Reshaping a minibinder against a plasmid stabilization protein

The starting design was a helical minibinder of 78 residues, which sat with its second and third helices against a helical surface of a plasmid stabilization protein from Paracoccaceae. All structures and binding effects here were computed, not measured, and may be mistaken.

The target sequence was: MTAVVVSPAAEADLGAIIDHYLVAAGIEVAAGFMTAWDRCMAHLEDFPASGSPRLAEPLDLSELRVWPVKGFPQLALYTESESAVILLRVLHSARDLPFALRD

The starting binder was: MSELVERFRTELEGIFPYFLDEARRDGGGMSPRELFDLFVRSVEDAFEEFAEDSDDEELDEARRIIKRFLFRFQFAIR

The predicted pose of the binder on its target:
Amino acid sequence: MTAVVVSPAAEADLGAIIDHYLVAAGIEVAAGFMTAWDRCMAHLEDFPASGSPRLAEPLDLSELRVWPVKGFPQLALYTESESAVILLRVLHSARDLPFALRD
Amino acid sequence: MSELVERFRTELEGIFPYFLDEARRDGGGMSPRELFDLFVRSVEDAFEEFAEDSDDEELDEARRIIKRFLFRFQFAIR
Repeated sequence: MTAVVVSPAAEADLGAIIDHYLVAAGIEVAAGFMTAWDRCMAHLEDFPASGSPRLAEPLDLSELRVWPVKGFPQLALYTESESAVILLRVLHSARDLPFALRD
Repeated sequence: MSELVERFRTELEGIFPYFLDEARRDGGGMSPRELFDLFVRSVEDAFEEFAEDSDDEELDEARRIIKRFLFRFQFAIR
């Protein structure tokens, strides 16, 4: 089981996503995202190599992998080190990533 | 912070330990995640009542409080 380390940038992303859902969709949806995120992290602890490497080359980020937050449009962007999964960002799949994901 | 927002925060502080204690003991046959869901419903009920008399600034402040409690709960049940 590999430790998952959440970077400051990813922490900020999560906070902003929760803020957004609290305003736009209500408390139940925001809490649902938090549950789905927790499951996403648990999955990466068990299967750190499962994420897609498709964005590594377009973003020039060697070892970058992407895993979806199930039921939500967000993706976990991460790398794997010897001892940990490093969560770099949590981003909306339709925002800055559509060009890379649609190739 | 308005008096209404402070009462809301105090209400959440009052109910939070009850749900957290049950989640940590696996009490009543419910998982920590199931108890999180019940905590969320209690927060929703309190927020609905709060929102009836609140202005936009008070609503924003309450949402920040809710976010902190949700993160506190998830961190505590690890």

The middle of the interface was hydrophobic. Binder F36 and V40 rested on target A31, binder F47 and I66 on target I27, and binder L70, F71 and Q74 on target M34. Around them, binder R63 lay across target L22 and V23, while binder K67 and R33 formed salt bridges with target D19 and D38, respectively. Each mutant was made from the current lead, initially this design, and compared with it.

The binder was first changed by R33P/E44L/K67E. What followed for predicted binding was a large impairment. The mutant could not be placed reliably, so any explanation rests on the old contacts. Glutamate at binder position 67 would face the acidic target D19, and proline at 33 gave up the salt bridge to target D38.

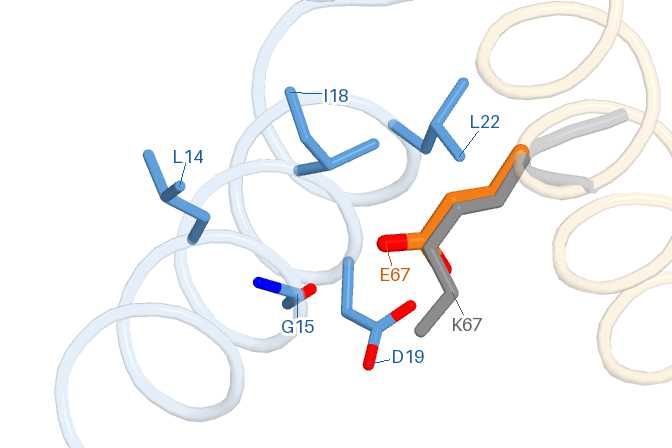
K67E is overlaid on the earlier pose near target I18 and D19, with the old side chain gray, the new one orange and target residues blue. Dashes in these pictures mark polar contacts in a single prediction; a bond that most other predictions lack is treated as absent in the text.

Swapping in F36M/R63K/K67F/L70F left a much weaker predicted binder, with no dependable pose. Phenylalanine at binder position 67 could not pair with target D19, and another at 70 may have crowded target M34.

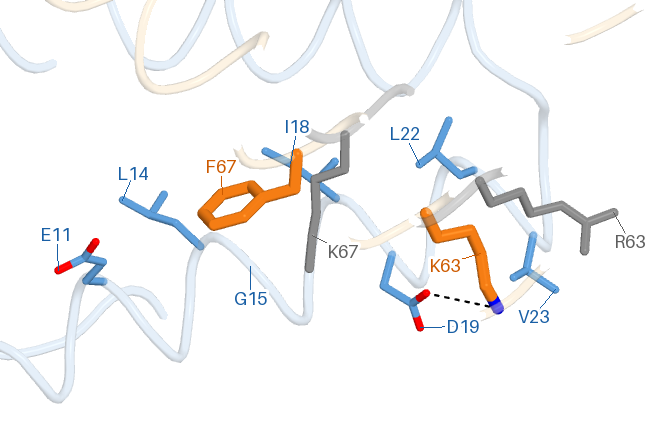
K67F and R63K are shown with target I18, D19, L22 and V23.

E44F/R63F/K67H in the binder greatly weakened computed binding, and its placement became uncertain. Histidine, shorter than lysine and mostly uncharged, was probably a poor partner for target D19, and the new rings may have fitted badly against target I27, L22 and V23.

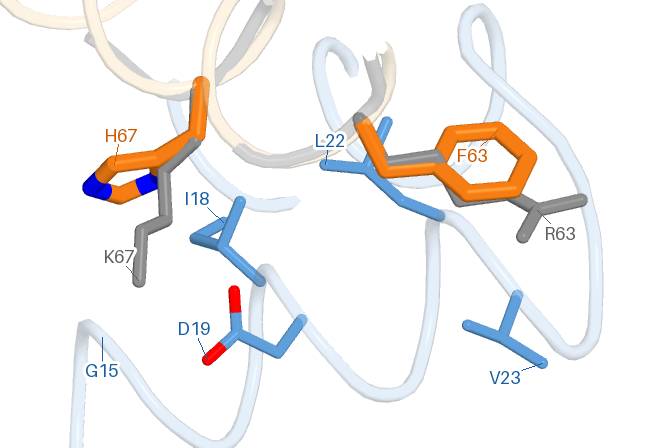
K67H and R63F are overlaid on the earlier pose beside target D19, L22 and V23.

The next change was V43I/E44K/R63M/K67E, and a severe loss of predicted binding followed. No convincing complex emerged. Lysine at binder position 44 might have suited target E28, but the charge reversal at 67 again threatened repulsion from target D19.

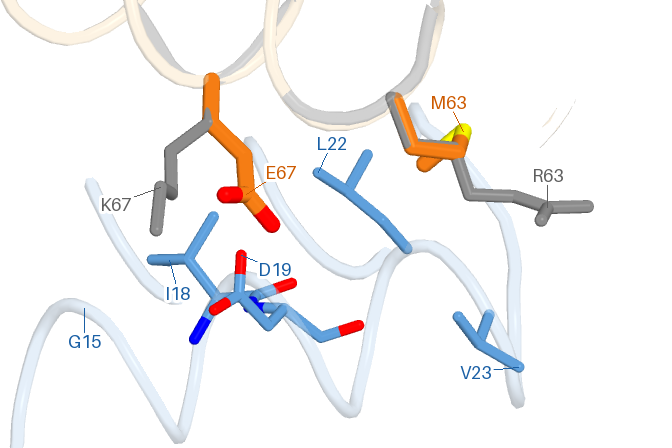
K67E and R63M are superimposed on the earlier pose with target I18, D19, L22 and V23.

Introducing R33F/E44V/F47Y/L70A made the design a far weaker binder in the prediction, with its position unresolved. Binder residue 33 lost the charge that paired with target D38, and alanine at 70 likely left target M34 less covered.

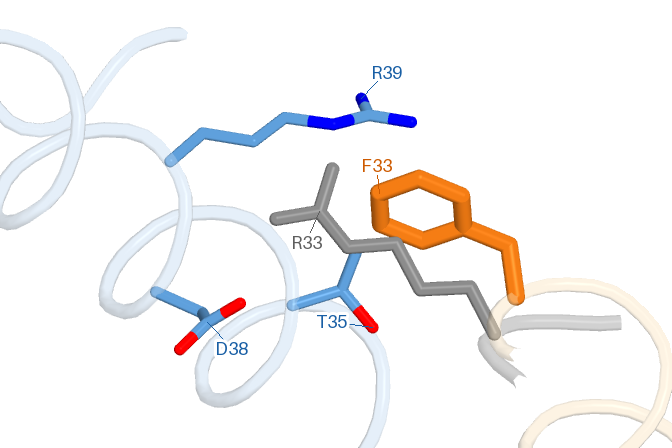
R33F is laid onto the earlier pose near target T35, D38 and R39.

G27P/R33E/I66V strengthened predicted binding to the target. Binder R33 had paired with target D38 but also sat near the positive target R39. Glutamate turned that neighbor into a salt bridge partner and rested against target T35, a plausible source of the gain, though no edit was tested alone. Binder V66 still met target I27, and the binder's loop position 27 made no lasting contact before or after. Elsewhere, binder F36 reached target M34, while binder E44 lost its hydrogen bond to the backbone of target E28. This mutant became the current lead.

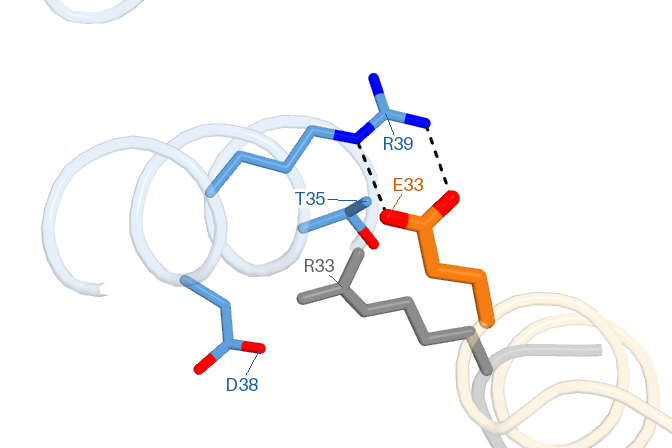
R33E is shown with target T35, D38 and R39.

That lead was changed by F36L/R63K/V66A, and modelled binding was greatly impaired. There was no trustworthy pose, but smaller side chains at binder positions 36 and 66 presumably thinned the packing over target A31, M34 and I27.

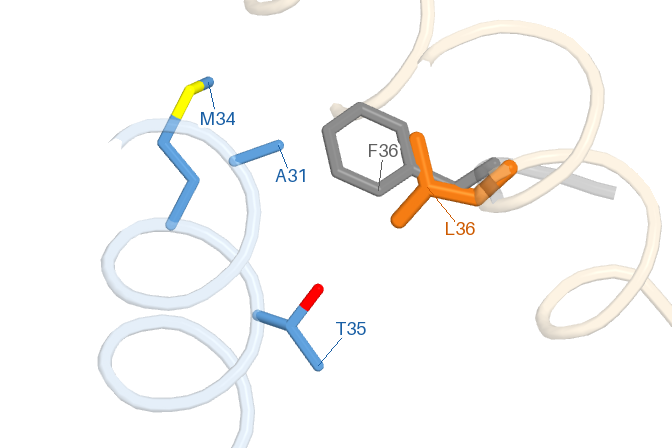
F36L is overlaid on the earlier pose beside target A31, M34 and T35.

Swapping in E33L/V43W/R63V/K67L gave a much weaker predicted binder that could not be placed with confidence. The leucines removed the charges that paired with target R39 and D19, and tryptophan may have been too large where binder V43 had only grazed target I27.

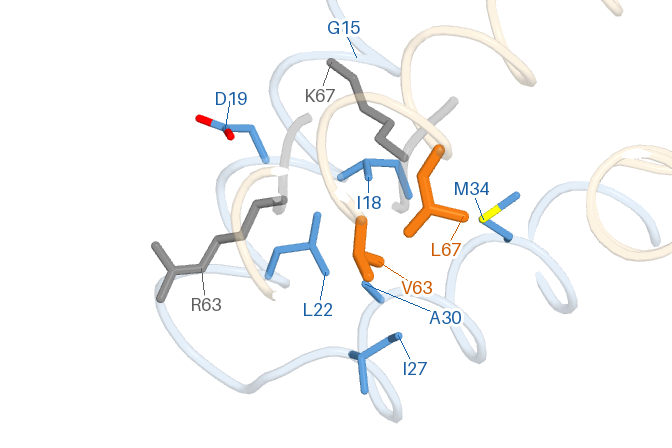
K67L and R63V appear with target I18, D19, L22 and I27.

F19H/E44S/S54A/F71Y in the binder strengthened computed binding. Binder E44 had been close to the equally negative target E28, so serine presumably relieved a repulsion while nestling against target I27. Binder Y71 kept the aromatic packing on target I18 and M34, and binder positions 19 and 54 had no persistent contact in either form. Binder V40 now also met target E28, and binder K67 settled against target G15 with a hydrogen bond to its backbone. All four edits were carried forward in the current lead.

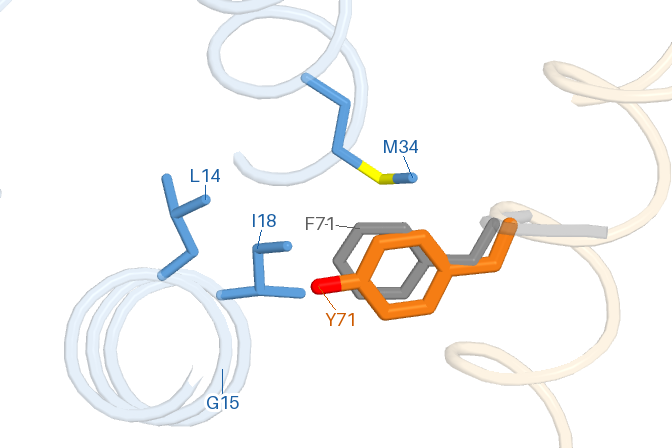
F71Y is shown among target L14, G15, I18 and M34.

The binder was then changed by F36L/R63L/Y71E/Q74H. What followed was a steep fall in predicted binding. Binder E71 hardly reached target I18 and M34, binder L36 lost target M34, and binder S44 slipped off target I27. Binder L63 kept the old contacts, and binder H74 traded a hydrogen bond with the backbone of target M34 for one with target D38. Uncovering the hydrophobic center seemed the likeliest cost.

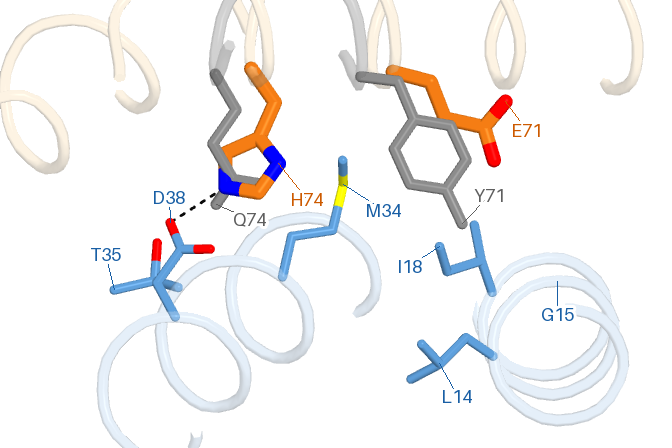
Q74H and Y71E are shown with target I18, M34 and D38.

Putting in R63M/L70I/Q74I left a binder expected to be much weaker. The new side chains kept their packing partners, with binder I70 adding target A31 and binder I74 adding target D38. However, the hydrogen bonds from binder positions 74 and 67 to the target backbone disappeared, and binder E33 and F36 came away from target T35 and M34, respectively. Extra nonpolar contact apparently did not make up for this.

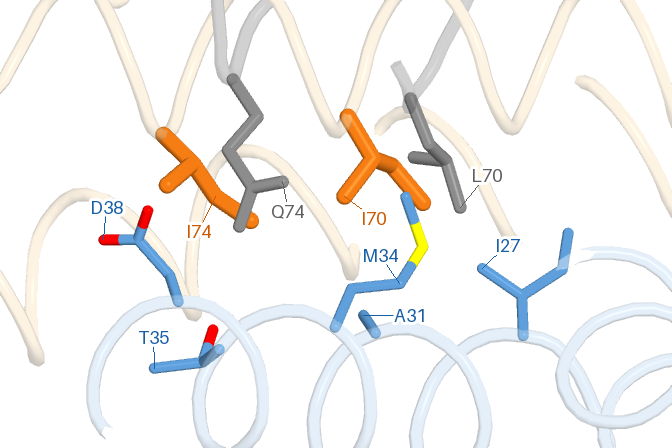
Q74I and L70I appear beside target A31, M34 and D38.

E33D/V40Y/K67H/Y71W sharply weakened modelled binding and left the pose in doubt. The shorter residues at binder positions 33 and 67 may have fallen short of target R39 and D19, while the larger rings at 40 and 71 may have held the helices apart.

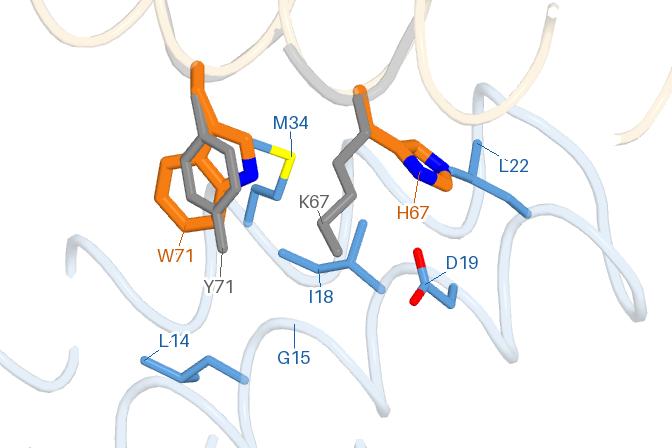
K67H and Y71W are laid onto the earlier pose with target G15, I18, D19 and M34.

The lead was altered by F47M/K67R/R78F, and predicted binding suffered greatly. Binder M47 still touched target I27. Binder R67 kept the salt bridge with target D19 but lost lysine's packing and hydrogen bond at target G15. Binder R78, which in the current lead formed a salt bridge with target D38, gave way to a ring that only brushed it. Either loss could have mattered.

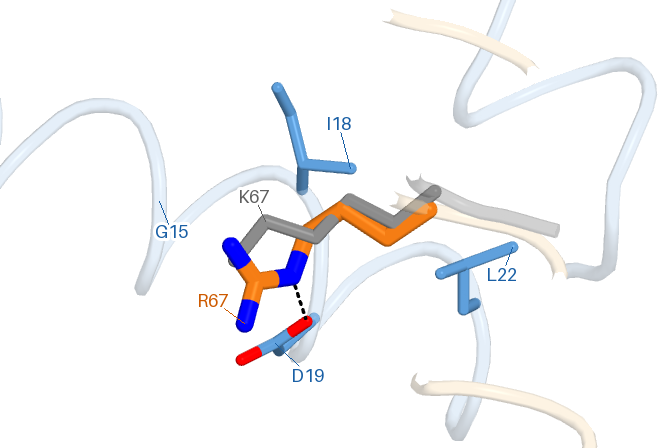
K67R is shown with target G15, I18, D19 and L22.

Swapping in F36L/F47A/L70R/Y71L produced a far weaker computed binder, without a reliable placement. The binder gave up aromatic rings over target A31, I27, I18 and M34, and its new R70 probably brought a charge into that oily patch.

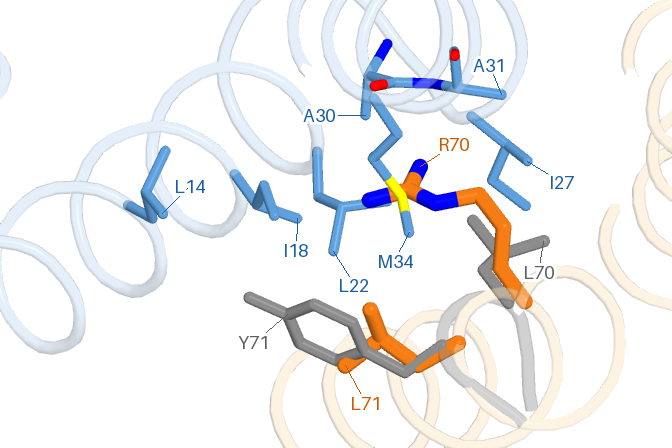
Y71L and L70R are overlaid on the earlier pose near target I18, I27, A31 and M34.

V40Y/R63P/V66I/R78H in the binder severely weakened predicted binding, and no clear arrangement was found. Proline likely disturbed the binder's third helix, tyrosine may have crowded target E28 and A31, and histidine would pair poorly with target D38.

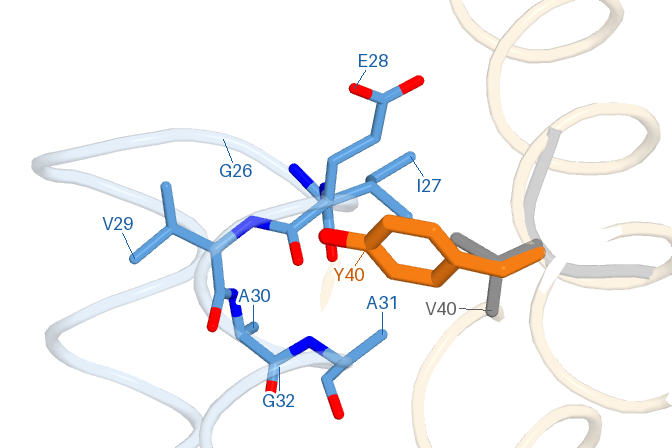
V40Y is superimposed on the earlier pose beside target I27, E28 and A31.

The binder was changed by F36I/R63E/R78K, with a large impairment of computed binding. Its position was too uncertain to show why. Lysine preserved the charge facing target D38, so suspicion fell more on the lost ring at binder position 36 and the acid beside target L22 and V23.

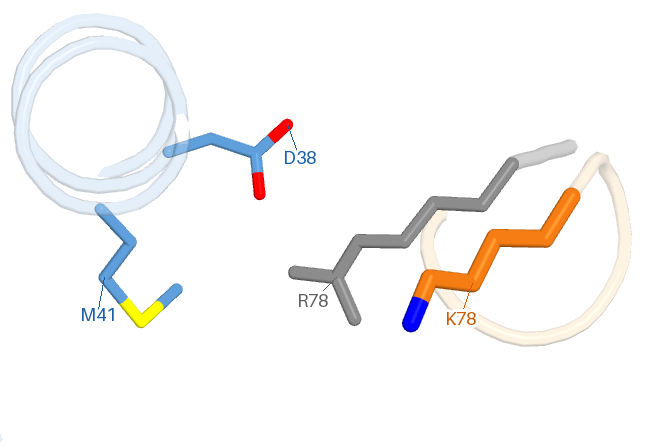
R78K is laid onto the earlier pose with target D38 and M41.

Introducing E33Q/R63K/Y71F left a weaker predicted binder. Binder Q33 gained a hydrogen bond to target T35 but gave up the salt bridge with target R39, and binder K63 reached target L22 without V23. Binder F71 still covered target I18 and M34, though binder K67 no longer rested on target G15. These modest losses may have added up.

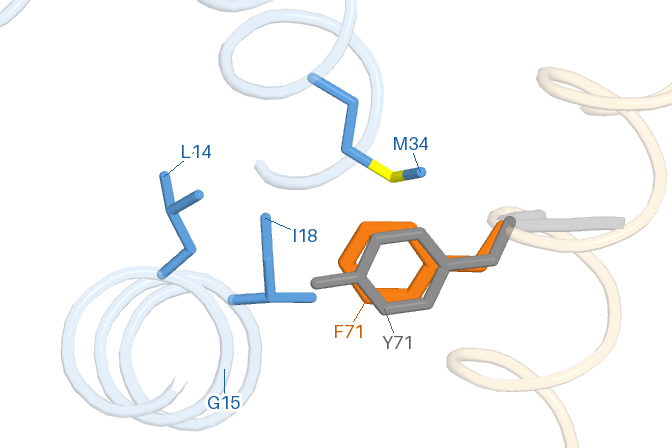
Y71F is shown among target L14, G15, I18 and M34.

E6R/V40A/Q74R left predicted binding about as it was. Binder R74 exchanged the hydrogen bond to the backbone of target M34 for a salt bridge with target D38, while binder A40 only skimmed the target and binder position 6 stayed out of steady contact. Binder R41, V43 and K67 picked up target E28, I27 and L22, respectively. Gains and losses perhaps cancelled, and the edits were not kept.

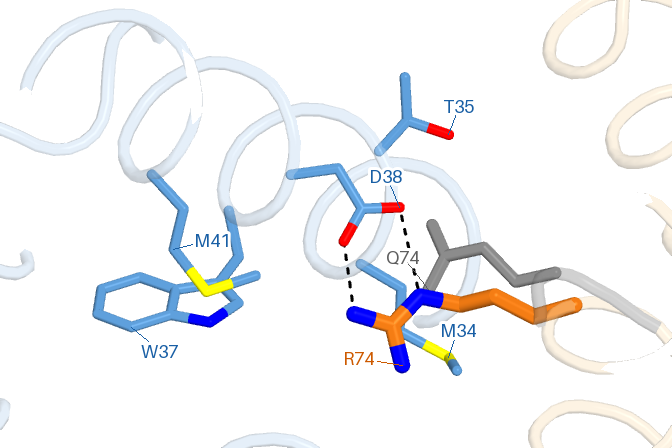
Q74R appears with target M34, T35 and D38.

The best design overall therefore carried G27P/R33E/I66V and F19H/E44S/S54A/F71Y, and had a confidently predicted interface. Its sequence was: MSELVERFRTELEGIFPYHLDEARRDPGGMSPEELFDLFVRSVSDAFEEFAEDADDEELDEARRIVKRFLYRFQFAIR

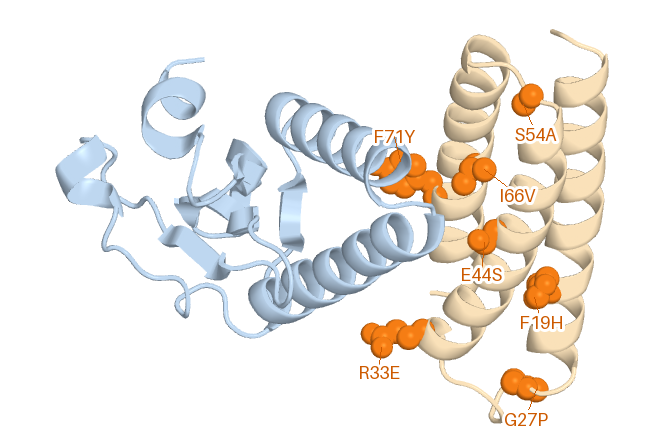
The whole final complex is shown with the target pale blue, the binder pale orange and the side chains that differ from the start as orange spheres.

So what did this target want? Because edits always came in groups, each preference is an inference. The predictions favored a hydrophobic center, with aromatic binder residues at 36, 47 and 71 and aliphatic ones at 66 and 70 covering target I18, I27, A31 and M34. They favored small, uncharged residues at binder positions 40 and 44, near target E28, and a long arginine at 63 across target L22 and V23.

Around that center they favored matched polar partners: binder glutamate at 33 for target R39, lysine at 67 for target D19 and the G15 backbone, arginine at 78 for target D38, and glutamine or possibly arginine at 74 beside target M34. They argued against like charges facing each other, a bulky ring at binder position 40, proline within the third helix, shrinking the aromatic residues or charging the center, and trading salt bridges and backbone hydrogen bonds for hydrophobic bulk.